# Fitting a minibinder to a SleB domain protein

Start with a methionine on a target helix, its flexible, oily side chain right next to a charged lysine. It belongs to a cell wall hydrolase SleB domain-containing protein from Opitutus sp. ER46, and facing it is a three-helix, 69-residue minibinder. Every structure and outcome we discuss is computed, not measured.

Target: MSCLHAGAIPYIVPPETPQTFSPTRPSSIAAPSILVSIPKYELSDADRQTIAACLILEAASQGDFGMRAVMSVIRNRARELPELFVPTVMKGKQFSALNSVTSGRESLRRLVARAQRDRMWPVALRIVDEAAGPKWHDPTGGATHYTRTGERTTWTRSLARTTTIGRHAFYR

Starting binder: MPDALLDGFDDLRRYFSRQMEALLARRRAAGDTERIDRADDIWKAAPRTEDNEDYLDLLIDAYFALYDA

This is the structural model for those sequences.
Amino acid sequence: MSCLHAGAIPYIVPPETPQTFSPTRPSSIAAPSILVSIPKYELSDADRQTIAACLILEAASQGDFGMRAVMSVIRNRARELPELFVPTVMKGKQFSALNSVTSGRESLRRLVARAQRDRMWPVALRIVDEAAGPKWHDPTGGATHYTRTGERTTWTRSLARTTTIGRHAFYR
Amino acid sequence: MPDALLDGFDDLRRYFSRQMEALLARRRAAGDTERIDRADDIWKAAPRTEDNEDYLDLLIDAYFALYDA
């Protein structure tokens, strides 16, 4: 019995085959007559809470300014597009605060519930709403990376230090 | 906050799949077939995986390809 199939894929539901995109596209793309402006993306409440939880777990101890600095890194990596905020923080190992969720060790609901207990939660939500809005001041000098002050990583030698805010050094 | 968003990997997969479908619809309306083809190539070329974290990263990579020049 060299091919035992009764044990199907483990309890984690197998991902669907990644072929939801059609490789064939119609050659009939209408000339720009259907070019419409892309609708403005608005963060859902779940998205807002996910990003706010990331801010809390990364920088609540550093107050409003520290959380704004982290939010600026998220925003810069997301190309200033709110629809990219959640993908940015969920990409594995990019923001350690969410590693427990992306690894499946903790539900997003549980992580958000932990973050909501922090007294800085209302401040984090306000920061997310401001970062998704039309006006934002980036205090990091355009940083796309940060680490704890004094930590060495492989990438700190290849990027320019821009500033230090709280316990974080920022780089671009 | 809906409990469904927070209950496990299937909800995360559905969340990102919905976001991908909405972005694809916007790219189709804009006539941007190049980014659609790149995202589709990423998904088709990637090895099949049963690891939830690897699948999520693949989905996110395809999602970002819809924004790359």

That methionine is Met90, and binder helices 1 and 3 both lean on it. We build each mutant from the best design so far, the reference, and compare the two. Substitutions carry forward only when a mutant becomes the reference.

## R48A/E50Q

In a binder loop, Arg48 hydrogen-bonds to target Thr17, while Glu50 has no regular partner. The mutant ranks about the same. Neither new residue holds a contact, so that hydrogen bond looks dispensable.

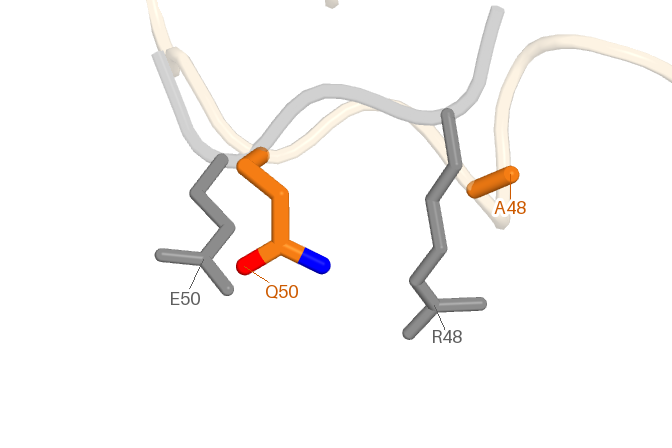
R48A/E50Q, with old side chains gray and new ones orange; target residues, blue elsewhere, are too distant to appear. In every panel, a dashed line is a polar contact in that particular model; the text goes by what most predictions agree on, which may be fewer bonds.

## L5Y/K44E

Binder Leu5, in the opening loop, touches target Ala46; Lys44, on helix 2, touches target Pro23. We see no predicted gain or loss. Both contacts vanish as the binder shifts, perhaps offset by a salt bridge from its Glu53 to target Lys93.

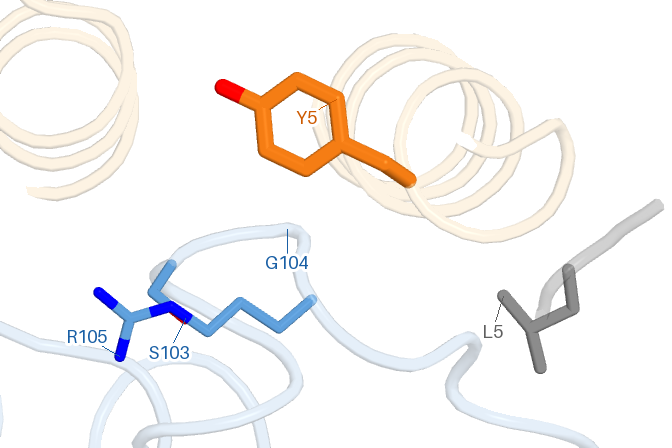
L5Y with target Ser103, Gly104 and Arg105.

## L12V/R27E

On binder helix 1, Leu12 rests against target Met90 and Arg27 grazes target Ile38. The ranking hardly moves. Both lose contact, but the binder sits differently, making either substitution hard to interpret.

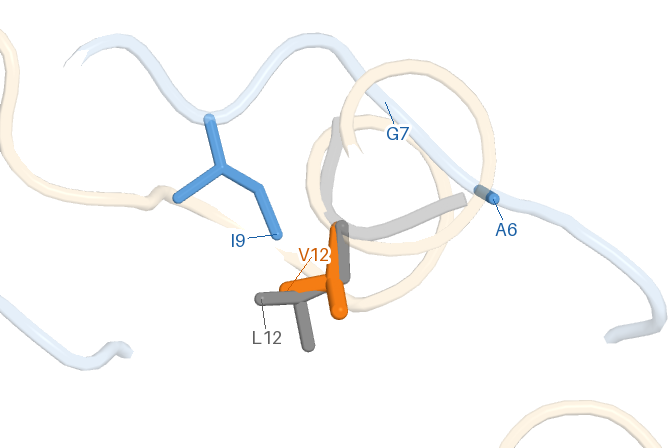
L12V with target Ala6, Gly7 and Ile9.

## A29G/D57E

Binder Ala29, on helix 1, brushes target Ile34 and Val36; Asp57, on helix 3, hydrogen-bonds to target Gly92's backbone. This is a comparable predicted binder. Glycine loses its faint contacts, while glutamate keeps the bond, suggesting room for a longer side chain.

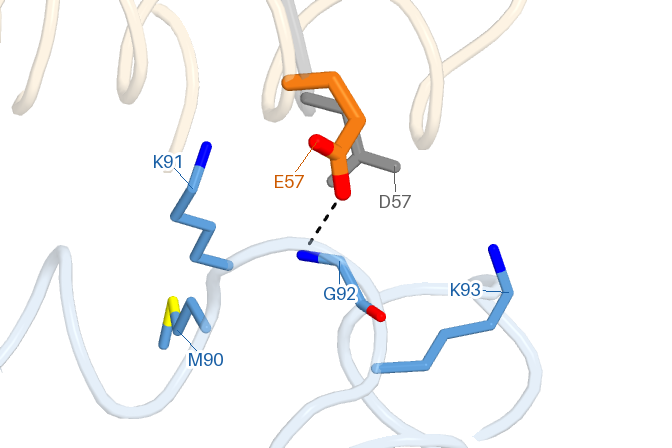
D57E with target Met90 through Lys93.

## F64E/Y67A

Now take two rings on binder helix 3. Phe64 covers target Leu84, Pro87 and Thr88; Tyr67 meets target Leu81, Glu83 and Leu84, hydrogen-bonding to the glutamate. The mutant ranks worse and cannot be placed reliably. An acid and a methyl group probably cover this largely nonpolar patch poorly, though we cannot separate their effects.

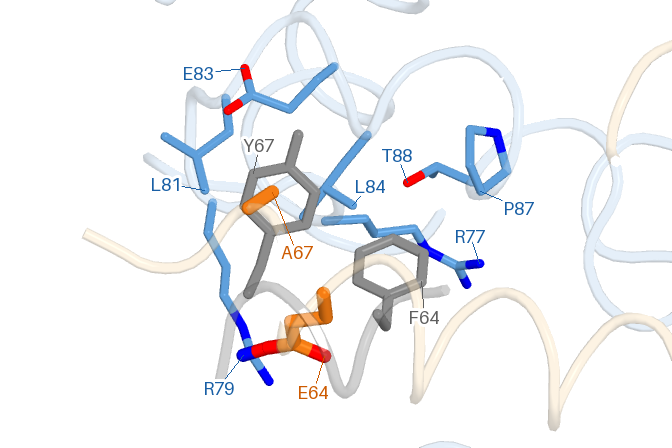
F64E/Y67A with target Leu81, Glu83, Leu84, Pro87 and Thr88.

## R13N/Y67R

Binder Arg13, on helix 1, has no lasting contact, while Tyr67 lies against target Leu81, Glu83 and Leu84. The result is a predicted loss, with an uncertain pose. Charged arginine may suit those leucines less than a ring does, but R13N could contribute.

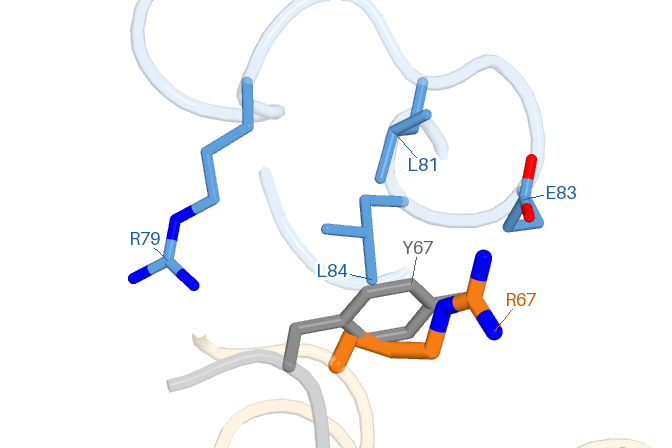
Y67R overlaid on the reference pose, with target Leu81, Glu83 and Leu84.

## R48K/F64M

Here we change the binder's hydrogen-bond partner for target Thr17 and its ring over target Leu84, Pro87 and Thr88. The mutant ranks roughly level. Lys48 loses contact, but Met64 still reaches the leucine and proline, so a flexible hydrophobic side chain apparently suffices.

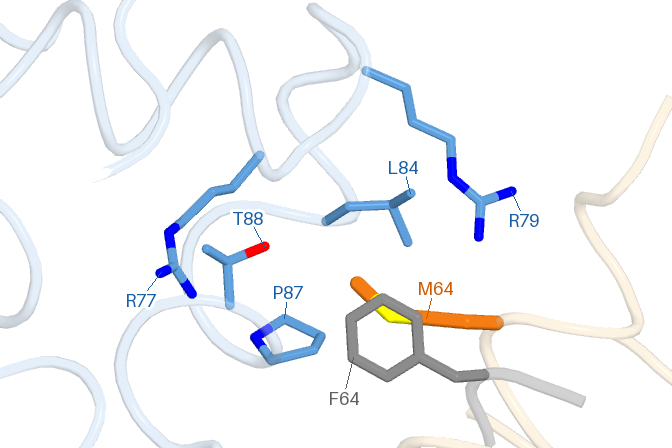
F64M with target Leu84, Pro87 and Thr88.

## L6I/W43Y

Binder loop residue Leu6 touches target Leu108; Trp43, on helix 2, meets target Pro18 and Phe21. The prediction is essentially unchanged. Ile6 keeps its partner and adds a backbone hydrogen bond to target Arg109, while Tyr43 disengages. The effects may cancel.

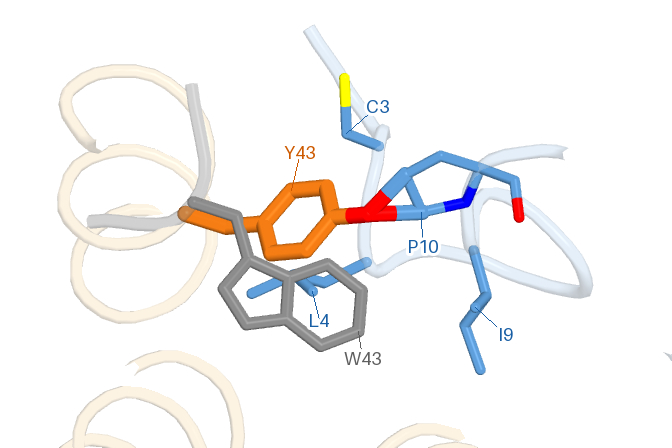
W43Y with target Cys3, Leu4, Ile9 and Pro10.

## Y15V/D61N

Binder Tyr15, on helix 1, hydrogen-bonds to target Asp47; Asp61, on helix 3, forms a salt bridge with target Lys91. We get a poorer predicted binder without a dependable pose. Valine lacks the hydroxyl and asparagine the charge, and either could matter.

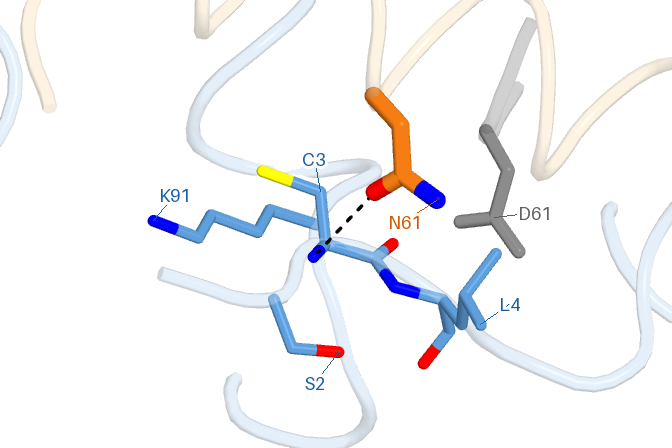
D61N with target Ser2, Cys3, Leu4 and Lys91.

## L56F/D61K

On binder helix 3, Leu56 sits against target Thr102 and Asp61 pairs with target Lys91. The modelled interface deteriorates, leaving the placement unclear. Lysine facing lysine suggests repulsion, although the bulkier phenylalanine might also fit badly.

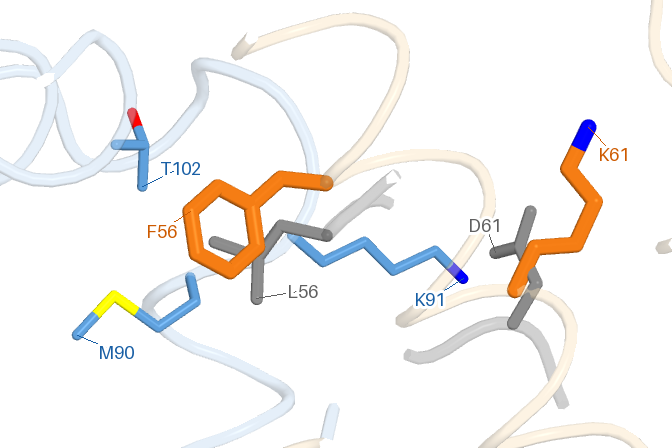
L56F/D61K with target Met90, Lys91 and Thr102.

## D57R/Y67R

Arginines replace binder Asp57, bonded to target Gly92, and Tyr67, on the target's leucine patch. This mutant ranks worse. Its contacts are unreliable, but every mutant lacking Tyr67 has suffered, which suggests the ring matters without proving it.

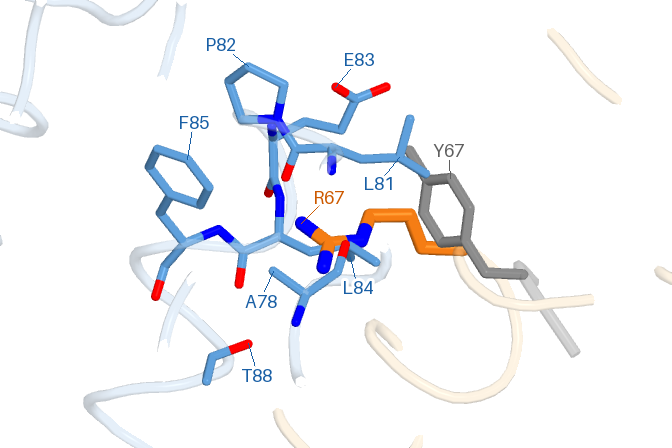
Y67R overlaid on the reference pose, with target Leu81, Glu83 and Leu84.

## F16L/D37Q

Binder Phe16, on helix 1, nestles against target Val86, Pro87 and Met90; Asp37, on helix 2, forms a salt bridge with target Arg25. The ranking stays about level. Leu16 only skims target Pro87, and Gln37 target Cys3. The contacts don't explain why this costs so little.

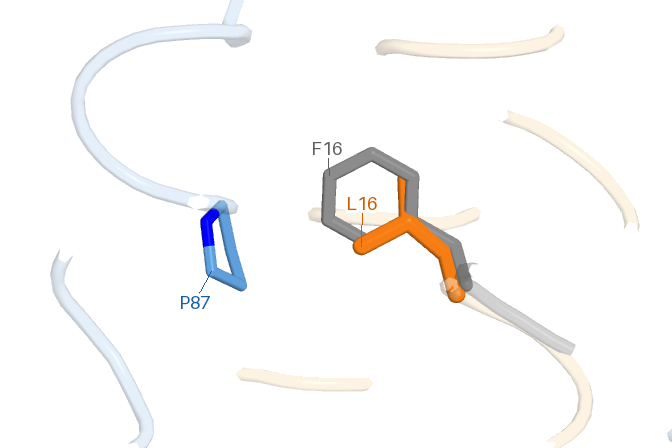
F16L with target Pro87.

## F16M/D57Q

Again we replace binder Phe16, over target Val86, Pro87 and Met90, now together with Asp57, the partner of target Gly92. The predicted gain is large, and this mutant becomes the reference.

Met16 lies against target Val86 and Met90. Gln57 hydrogen-bonds to the backbones of target Met90 and Gly92 and leans on Lys91. Unlike a carboxylate, its amide can donate hydrogen bonds to backbone carbonyls, while methionine may mould itself to the nonpolar surface. The pose also shifts, bringing binder Leu12 to target Val101. We cannot credit either substitution alone.

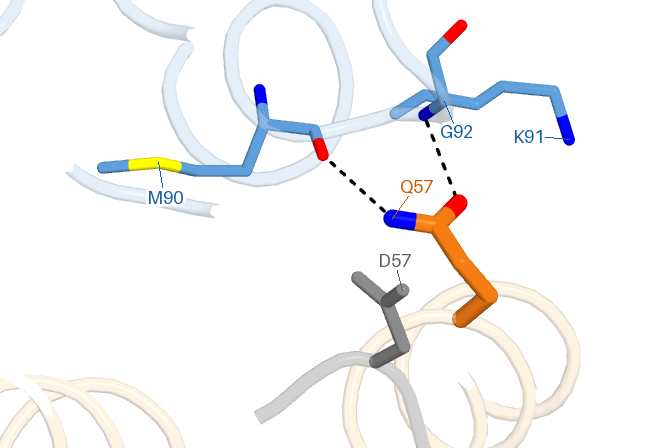
D57Q with target Met90, Lys91 and Gly92.

## W43Y/L56M

In our new reference, Trp43 touches target Phe21 and Leu56 touches target Thr102. The mutant ranks far worse and has no trustworthy pose. W43Y was tolerated earlier, which casts suspicion on L56M, but the tryptophan may matter more in this background.

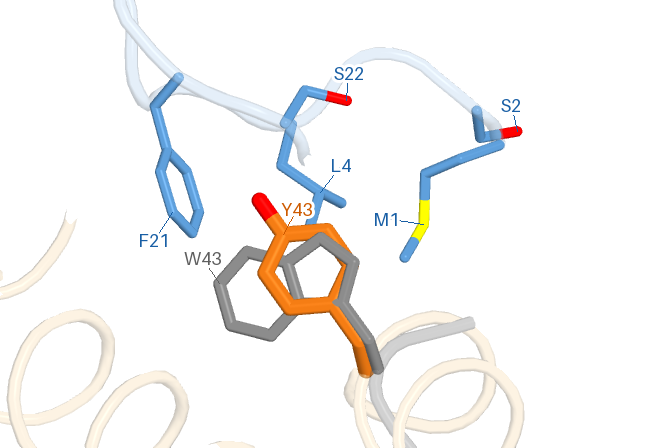
W43Y overlaid on the reference pose, with target Phe21 and Ser22.

## D11S/L56A

Binder Asp11, on helix 1, just reaches target Arg109, while Leu56 rests on target Thr102. Here the predicted loss is large. The binder reorients, with Ser11 free and Ala56 against target Met90. Leucine's bulk may help hold the reference's orientation.

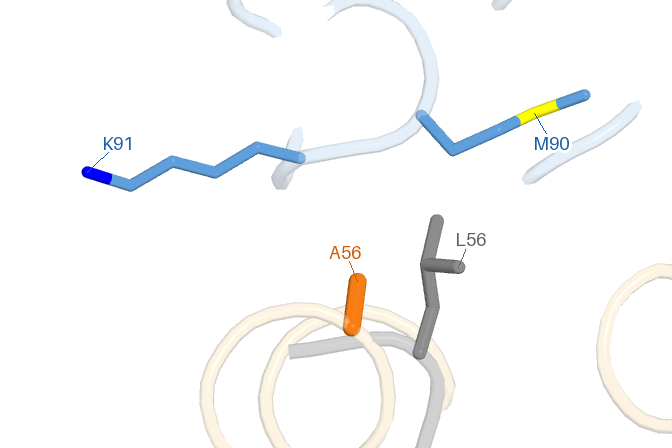
L56A with target Met90 and Lys91.

## Y15I/E53R

Binder Tyr15 now contacts target Ala46, Val86 and Leu108 and hydrogen-bonds to Asp47; Glu53, on binder helix 3, touches target Thr102. This is a far poorer predicted binder, and its position is uncertain. Isoleucine probably cannot replace tyrosine's reach and hydroxyl, though the charge reversal may also hurt.

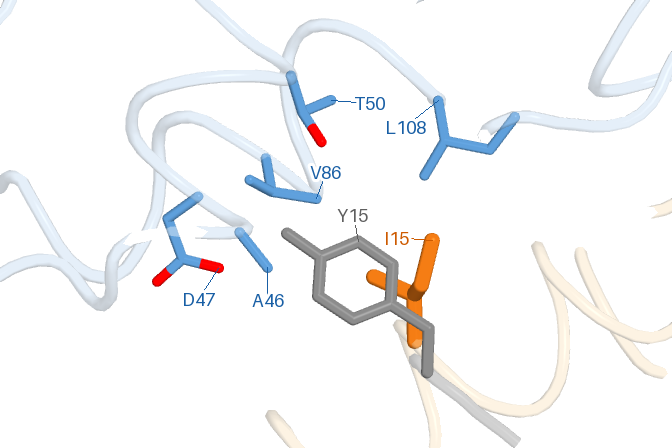
Y15I overlaid on the reference pose, with target Ala46, Asp47, Val86 and Leu108.

## M20E/Y55W

Binder Met20, on helix 1, lies against target Phe21; Tyr55, on helix 3, has no consistent partner. The modelled interface deteriorates sharply, and no clear pose emerges. Burying a charge against phenylalanine is a plausible cost, as is accommodating tryptophan.

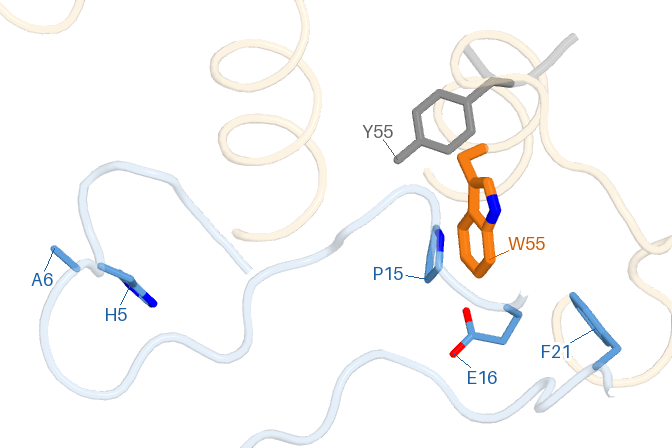
Y55W with target His5, Pro15, Glu16 and Phe21.

## L6P/Y63I

Binder Leu6 has no stable contact in this reference; Tyr63, on helix 3, touches target Pro87. The mutant ranks better and becomes the reference.

Ile63 keeps the proline contact. Pro6 meets target Leu108 and forms a backbone hydrogen bond with Arg109, while binder Leu5 moves onto target Ala46, Gln49 and Leu108. Proline may stiffen the loop in a useful shape. Ile6 made the same bond without a gain, however, and Y63I may contribute.

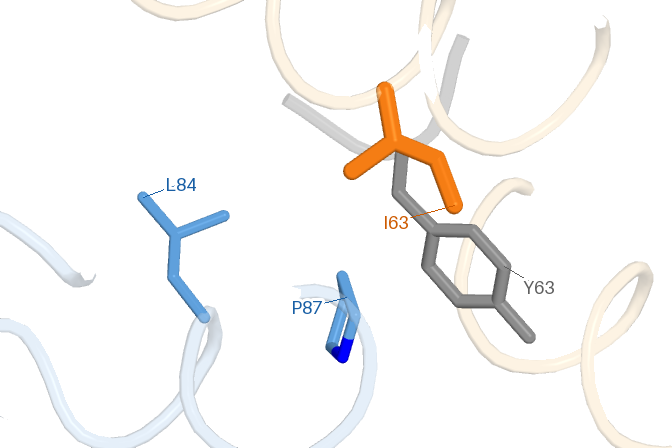
Y63I with target Leu84 and Pro87.

## L6P/F16M/D57Q/Y63I

These substitutions give our best design, a far better predicted binder than the start, with a confidently modelled interface.

Final binder: MPDALPDGFDDLRRYMSRQMEALLARRRAAGDTERIDRADDIWKAAPRTEDNEDYLQLLIDAIFALYDA

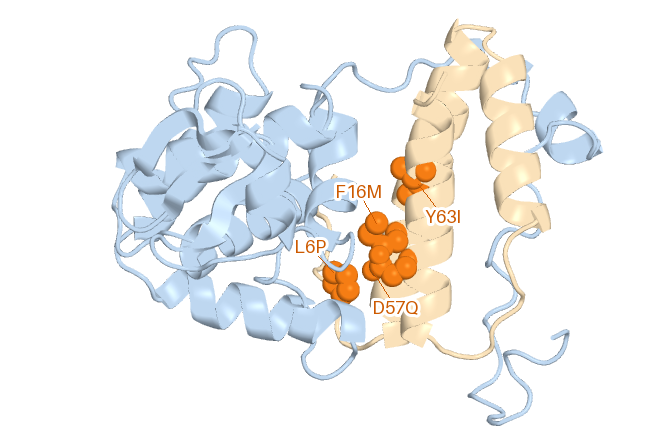
The final complex, target pale blue and binder pale orange, with substituted side chains as orange spheres.

So what does this target want? The predictions favor nonpolar cover for its surface from Leu81 to Met90, supplied by binder Met16, Ile60, Ile63, Phe64 and Tyr67, with methionine tolerated at 64. Around that core they favor matched polar groups: Gln57 for the target backbone, Asp61 for target Lys91, and Tyr15 for target Asp47. At the edges, they favor Leu56 against target Thr102, Met20 and Trp43 against target Phe21, and Leu5 and Pro6 against target Leu108.

Because substitutions came in pairs, the warnings are inferences too: in the binder, avoid acids at 20 and 64, removing the negative charge at 61, and replacing Leu56 or the tyrosines at 15 and 67.